Nanobody design against an inhibitor I9 domain-containing protein from Russulaceae

Target sequence: MSATGSTIPLHHSYIVVFKKSASDEVINDQAEKVNLNGGTVERKFSSTLLRGFSAEIPNTYLMTLQQSLTQDDSQIDYIEPDSTVTTQMT

Starting nanobody sequence: QVQLQESGGGLVQAGDSLRLSCTTSGSLSSLIVVGWFRQAPGEEREFGASILRSGRTRYADSVKGRFTISRDNAKNTVYLQMNSLKAEDTAVYYCAAAPDNLLQYSEDDLYWGQGTQVTVSS

Folding the sequences together gives this model.
């Protein structure tokens, strides 16, 4: 696998989904941390259809977030990619 | 601006299956999340299932294991396969979506279809 991103993107938009017990304040605080750590929050969701936000998240900070999901008291349920592959196939 | 149209409802017997369809007027890829809600007479509308445009699914406990949500981008359609139907599944089923045209979405910002009736007789 090449670090130049031939088939694996370096970073993309993600959806960060929270547990239903998470307050709007928790969601907003995490969204702001993404902005402070080099990301760009795109959209926020506070509905029964989806609770969380979408953002561009740098790979280094994404690794930190994914590490925190292994903790029992994490308010984040999961994080998933939200964008199509941008790498050209030729 | 997004129009959602449900179809596939009807009258079935307990234990039967039905598949609901939700067809979108635009590209399904422009919808961040699509889901199904249902409302029995005299009850509040309740969440059933959802699917992110990544394909990740979520289900209410009452339908988990019996219902399957899926998407077909080429047809701009989200499906709800409902198996092992029970009388308590009787409801109007609504498709709902959050497109990618707002910075914040609350319940009032979701786009909704008109609903399709599912009736399960015993």
């Amino acid at each position: 696998m090449s670090a130049t991103g031939s088939t694996i993107p370096l970073h993309h938009s993600y959806i960060v989904v929270f547990k239903k017990s998470a307050s709007d304040e928790v969601i907003n605080d995490q969204a702001e941390k993404v902005n402070l750590n080099g990301g760009t929050v795109e959209r926020k969701f506070s509905s029964t259809l989806l609770r969380g936000f979408s953002a561009e998240i740098p790979n280094t900070y994404l690794m930190t977030l994914q590490q925190s999901l292994t903790q029992d008291d994490s308010q984040i349920d999961y994080i998933e990619p939200d964008s199509t592959v941008t790498t050209q196939m030729t | 601006q997004v129009q959602l149209q449900e179809s596939g409802g009807g009258l079935v017997q307990a234990g039967d299956s039905l598949r609901l369809s939700c067809t979108t007027s635009g590209s399904l890829s422009s919808l961040i999340v699509v889901g199904w809600f249902r409302q029995a007479p005299g009850e509040e509308r309740e969440f059933g299932a959802s699917i992110l445009r990544s394909g990740r699914t979520r289900y209410a406990d009452s339908v988990k294991g019996r219902f399957t949500i899926s998407r077909d981008n080429a047809k701009n359609t989200v499906y709800l396969q409902m198996n092992s139907l029970k009388a308590e599944d009787t409801a109007v089923y609504y498709c709902a979506a959050a497109p990618d045209n707002l910075l914040q979405y609350s319940e009032d910002d979701l786009y909704w279809g008109q609903g399709t009736q599912v009736t399960v007789s015993s």

The site comprises the target's E42 to S47 strand, the adjoining T48, L49 and L50, and a neighbouring surface around Y78 and E80. In the starting nanobody, CDR3 pairs with that strand through backbone hydrogen bonds, CDR1 and framework residue F37 meet F45, L49 and L50, and CDR2 covers Y78 and E80. Numbering is sequential along each chain and follows no antibody scheme. All structures and binding effects described here are computed predictions, not measurements.

The first mutant, L102Y+E107K, is a poorer predicted binder than the starting design. Binder E107 hydrogen bonds to the side chain and backbone of target T48, whereas lysine only grazes target S46. Position 102 loses its backbone hydrogen bond to target R43, and CDR3's pairing with target K44 and S46 is lost too. Either edit could be responsible, and neither is kept.

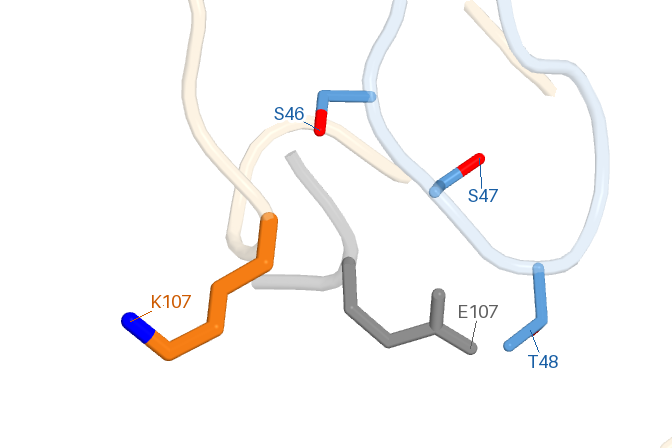
E107K beside target S46, S47 and T48, with the old side chain gray, the new one orange and target residues blue. These views use one predicted model apiece and draw its polar contacts as dashes; some don't hold up in repeat predictions, and the text doesn't count them.

With L110Y, predicted binding is much weaker. The original leucine rests against target L49, and the mutant cannot be placed on the target with confidence. The larger ring may fit poorly here, but there are no reliable contacts to confirm this.

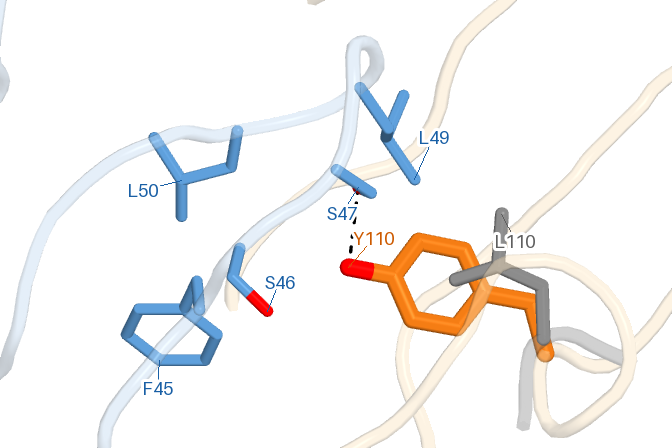
L110Y with target F45, S46, S47, L49 and L50.

R56S+Y105L increases predicted affinity. Serine at 56 replaces a salt bridge to target E80 with a hydrogen bond and still touches Y78. Leucine at 105 keeps the tyrosine's backbone bonds to target K44 and S46 and its contact with F45, while binder I32 gains contact with target I15 and L50. Smaller side chains may let the surfaces settle together, although the edits cannot be credited separately. This becomes the best design so far.

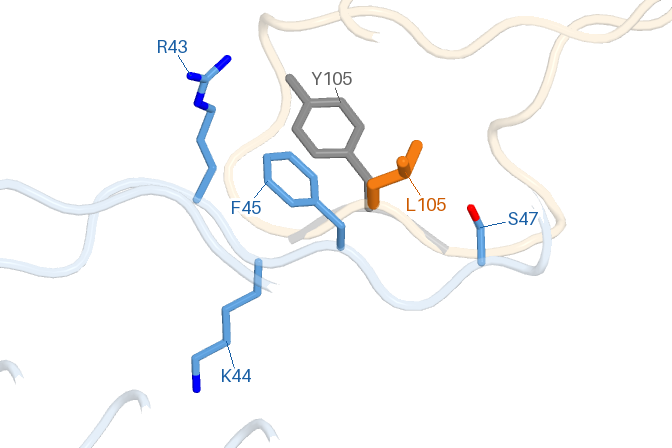
Y105L with target R43, K44, F45 and S47.

S50W+L102Q scores far below that design. Tryptophan reaches target L49 and Y78, where binder S50 makes little contact, but binder I32 loses its hold on target I15 and L50. Position 102 only brushes target R43 before and after. The bulky ring may disturb neighbouring packing, though it is not tested alone.

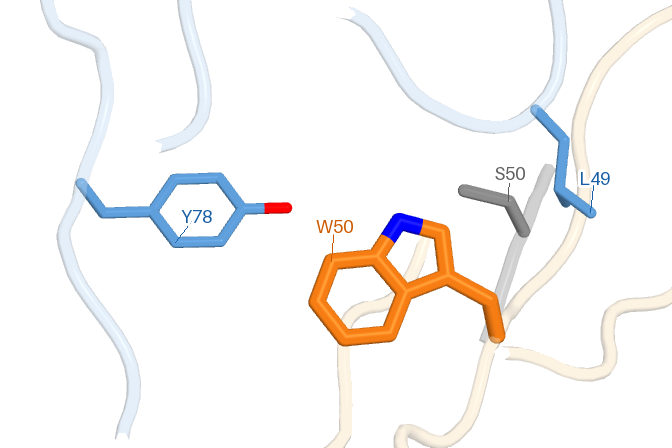
S50W with target L49 and Y78.

S50M+R53N leaves predicted binding about the same. Methionine lightly touches target V17, L49, L50 and Y78, and asparagine removes a positive charge from near target R43. Neither forms a firm new contact, and the edits are dropped.

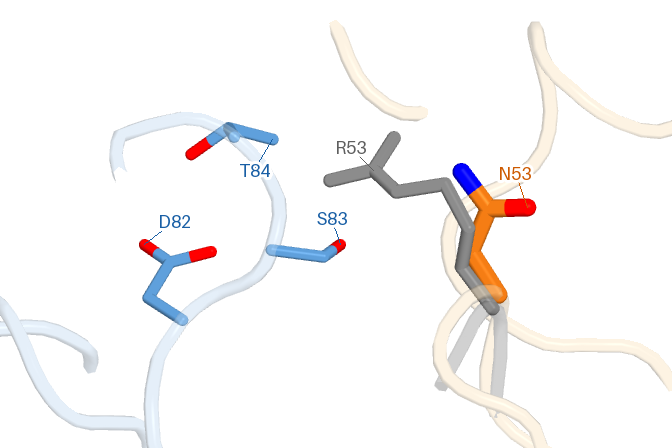
R53N with target D82, S83 and T84.

Q104Y makes no appreciable difference to predicted affinity. The tyrosine lies against target K44, which glutamine hardly reaches, but this added contact is not enough for the edit to be kept.

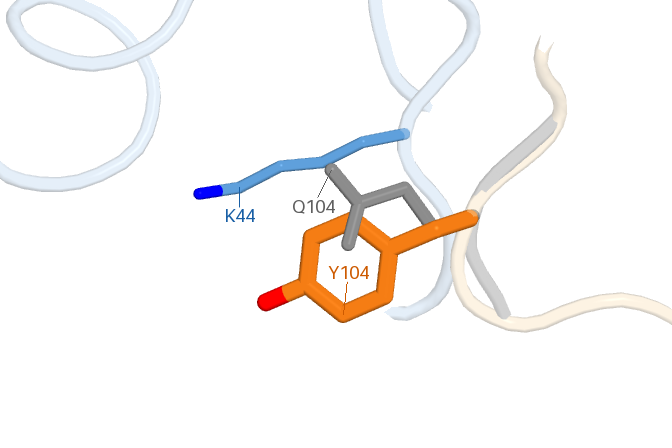
Q104Y with target K44.

Q104Y+S106K is predicted to stabilize the complex. The tyrosine now touches target S46 as well as K44, while position 106 stays at the fringe of target S46 and S47. Since Q104Y alone is neutral, the lysine appears to matter, by itself or with the tyrosine, although its contacts do not show why. Both edits join the best design so far.

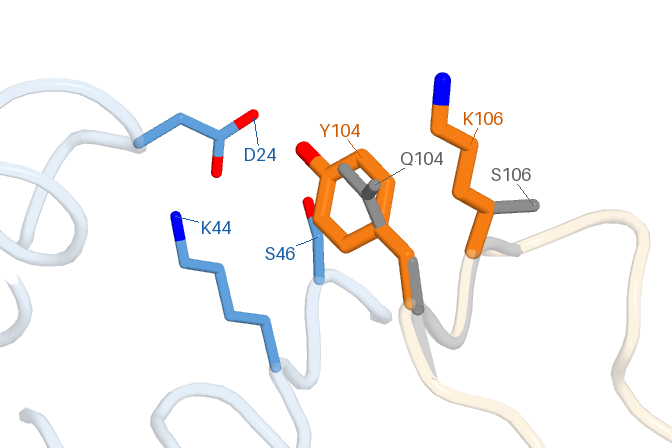
Q104Y+S106K with target D24, K44 and S46.

L103M scores level with the best design so far and is not kept. Both residues bond to target K44 through the backbone, an interaction that needs no particular side chain.

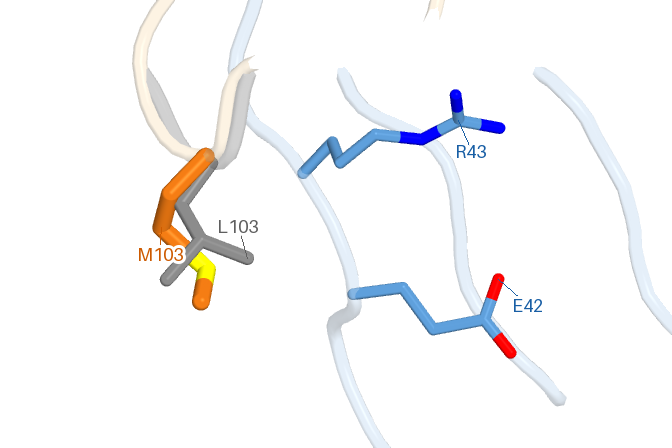
L103M with target E42 and R43.

For E107T+L110V, predicted affinity decreases sharply. Threonine loses the glutamate's hydrogen bonds to target T48, and valine only skims target S47 and L49, which leucine covers. Both replacements are shorter and probably fall short of the target loop, though their shares of the loss are unknown.

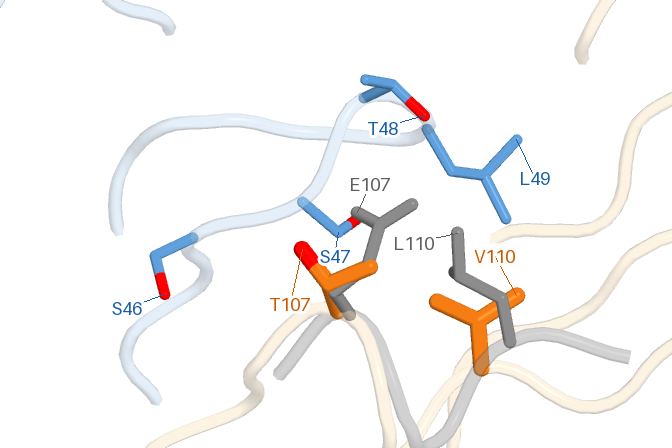
E107T+L110V with target S46, S47, T48 and L49.

L103Y+L110Y is a poorer predicted binder. Y103 retains the backbone bond to target K44 and adds contact with E42. Y110 now has a modelled position, hydrogen bonding to target S47 and the backbone of T48 and L49, while binder V33 loses contact with target L50. The new polar bonds may not repay the disturbed hydrophobic packing, and both mutants carrying Y110 fare worse than their leucine parents.

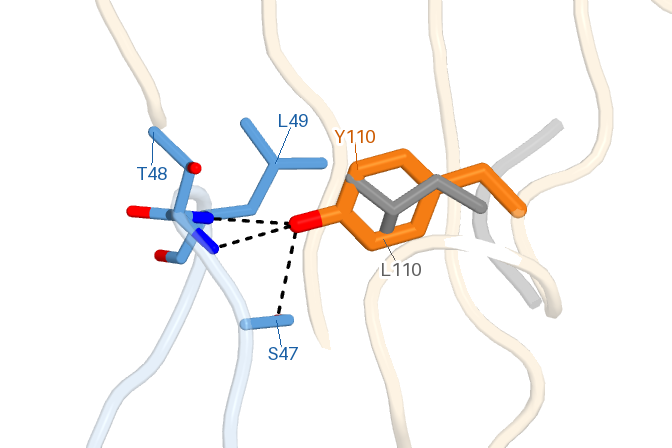
L110Y with target S47, T48 and L49.

Predicted binding holds steady with S56M+R58F. Methionine touches target Y78 but gives up the serine's hydrogen bond to E80. Phenylalanine lies against target V17, D77 and Y78, whereas the arginine only grazes D77. Gain and loss may cancel, and neither edit is carried forward.

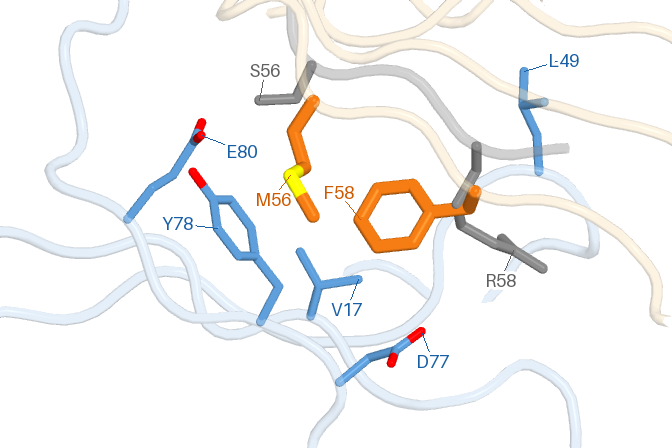
S56M+R58F with target V17, L49, D77, Y78 and E80.

Y104M has little effect on predicted affinity. Methionine keeps the contact with target K44 and loses that with S46, suggesting that an aromatic ring is optional. Tyrosine stays.

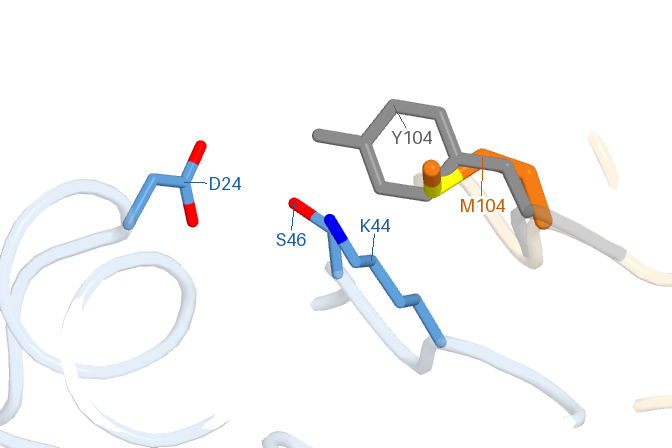
Y104M with target D24, K44 and S46.

L105I also scores about the same as the best design so far. Isoleucine preserves the backbone bonds to target K44 and S46 and the contact with F45, so either aliphatic shape seems to serve. Leucine stays.

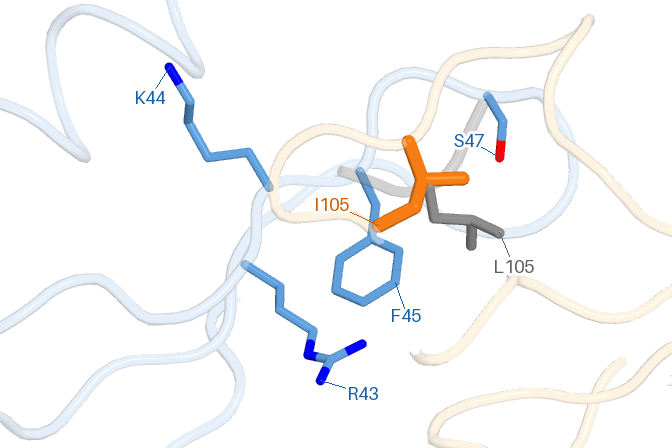
L105I with target R43, K44, F45 and S47.

E107H is predicted to destabilize the complex greatly. Histidine still touches and hydrogen bonds to target T48, and adds a backbone bond to S46 and contact with S47, but the bond to the T48 backbone disappears. This single edit suggests that glutamate's flexible reach and charged carboxylate, well suited to accepting a bond from a backbone amide, are hard to replace.

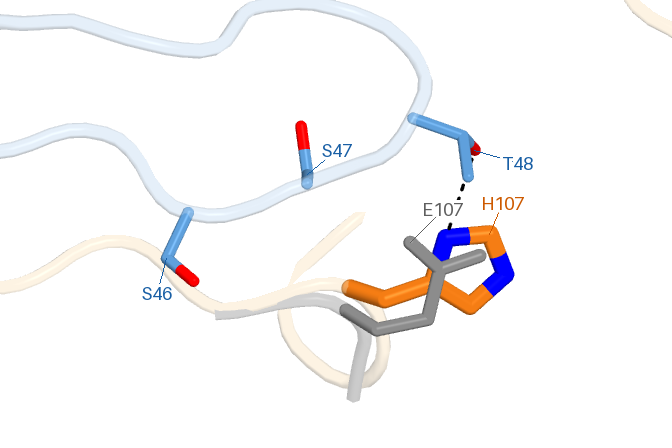
E107H with target S46, S47 and T48.

With R58Q, predicted binding is stronger. Where arginine makes only slight contact with target D77, glutamine hydrogen bonds to target K20, D77 and the backbone of F18, and rests against D77 and Y78. Its neutral amide can both donate and accept hydrogen bonds, which plausibly suits a patch of mixed charge. The edit is carried into the best design so far.

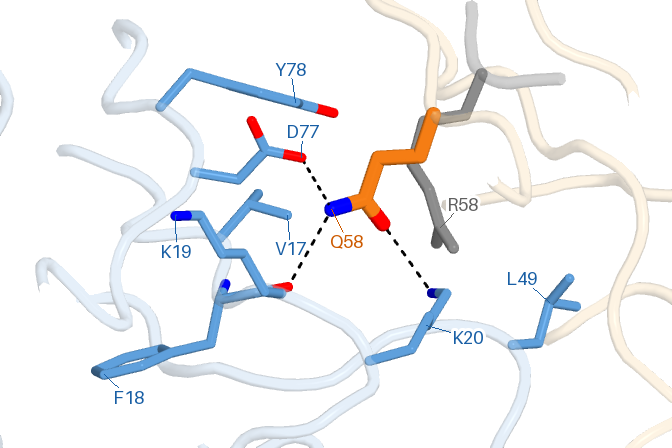
R58Q with target V17, F18, K19, K20, L49, D77 and Y78.

L105M+E107Y decreases predicted affinity. Methionine retains the strand pairing and the contact with target F45, though not that with S47. Tyrosine loses the hydrogen bonds to target T48 and sits only loosely by the loop. Given the other results at 107, losing glutamate is the likelier cause.

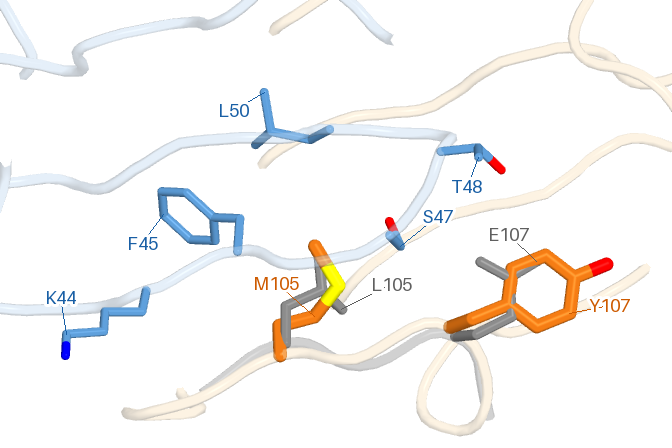
L105M+E107Y with target K44, F45, S47, T48 and L50.

V34T+R53E is neutral for predicted binding and is not kept. Position 34 remains marginal to target L49. Glutamate at 53 loses the arginine's hydrogen bond to target T84, and the salt bridge from binder D100 to target R43 also goes, so neither interaction looks essential.

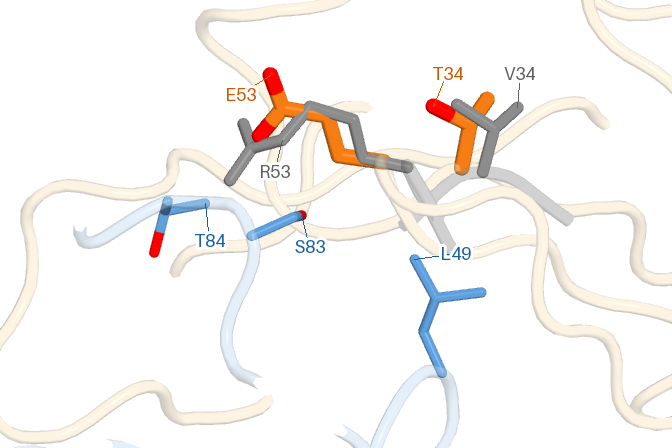
V34T+R53E with target L49, S83 and T84.

D100E+L105I scores below the best design so far. The longer glutamate keeps the salt bridge to target R43 but loses the backbone hydrogen bond to it. Isoleucine keeps the strand pairing and loses contact with target S47. Because L105I alone is neutral in an earlier design, D100E is the more likely culprit, perhaps through a shift in the CDR3 backbone.

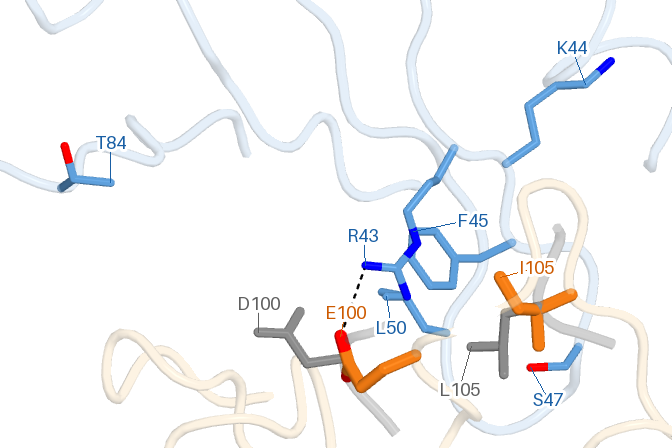
D100E+L105I with target R43, K44, F45, S47, L50 and T84.

R53Q+Y104Q leaves predicted affinity essentially unchanged. Q53 makes no lasting target contact, and Q104 only brushes target K44. Giving up the bond to target T84 and the tyrosine's packing costs little, which suggests that the earlier gain from Q104Y+S106K depends more on the lysine. These edits are not kept.

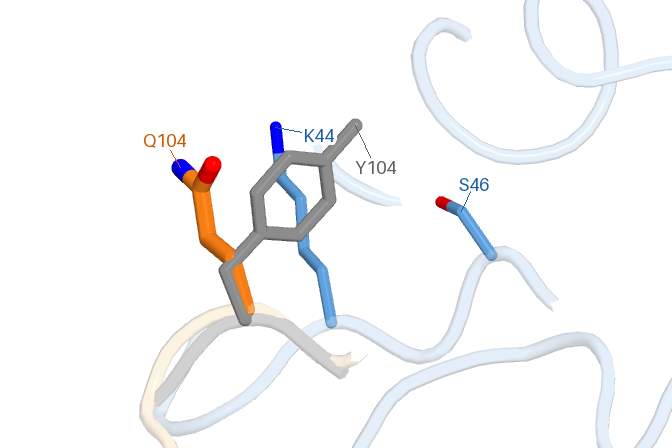
Y104Q with target K44 and S46.

The best design overall carries R56S+R58Q+Q104Y+Y105L+S106K. It is a far better predicted binder than the starting nanobody, and its interface is modelled with confidence.

Final nanobody sequence: QVQLQESGGGLVQAGDSLRLSCTTSGSLSSLIVVGWFRQAPGEEREFGASILRSGSTQYADSVKGRFTISRDNAKNTVYLQMNSLKAEDTAVYYCAAAPDNLLYLKEDDLYWGQGTQVTVSS

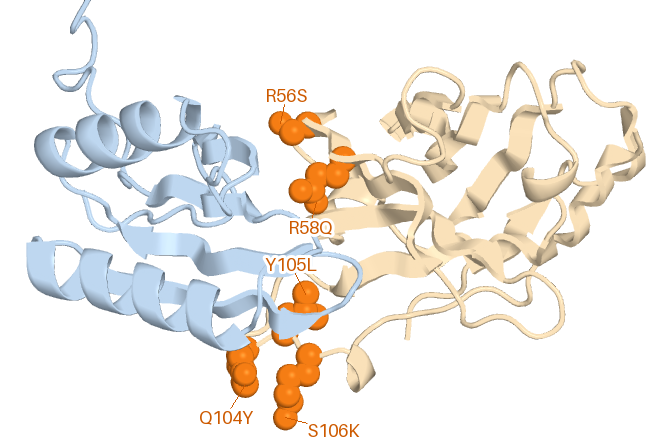
The whole final complex, with the target pale blue, the binder pale orange and side chains that differ from the start as orange spheres.

Against this target, the predictions favor a CDR3 whose backbone pairs with target K44 and S46 through binder positions 103 and 105, with leucine or isoleucine at 105 against target F45. They favor glutamate at 107 to hydrogen bond with target T48, leucine at 110 against target L49, and probably aspartate at 100 beside target R43. Binder I32, V33 and F37 supply hydrophobic cover for target F45, L49 and L50 throughout the final interface, though they are never edited. In CDR2, glutamine at 58 suits target F18, K20 and D77. Serine at 56, facing target E80, and lysine at 106 each arrive in a favorable pair of edits, while binder positions 53 and 104 tolerate varied side chains.

The predictions argue against replacing E107, against tyrosine or valine at 110, and against tryptophan at binder position 50, although some of that evidence comes from paired edits. Extra contact alone is a poor guide, since several larger side chains touch more of the target while predicted binding stays level or weakens.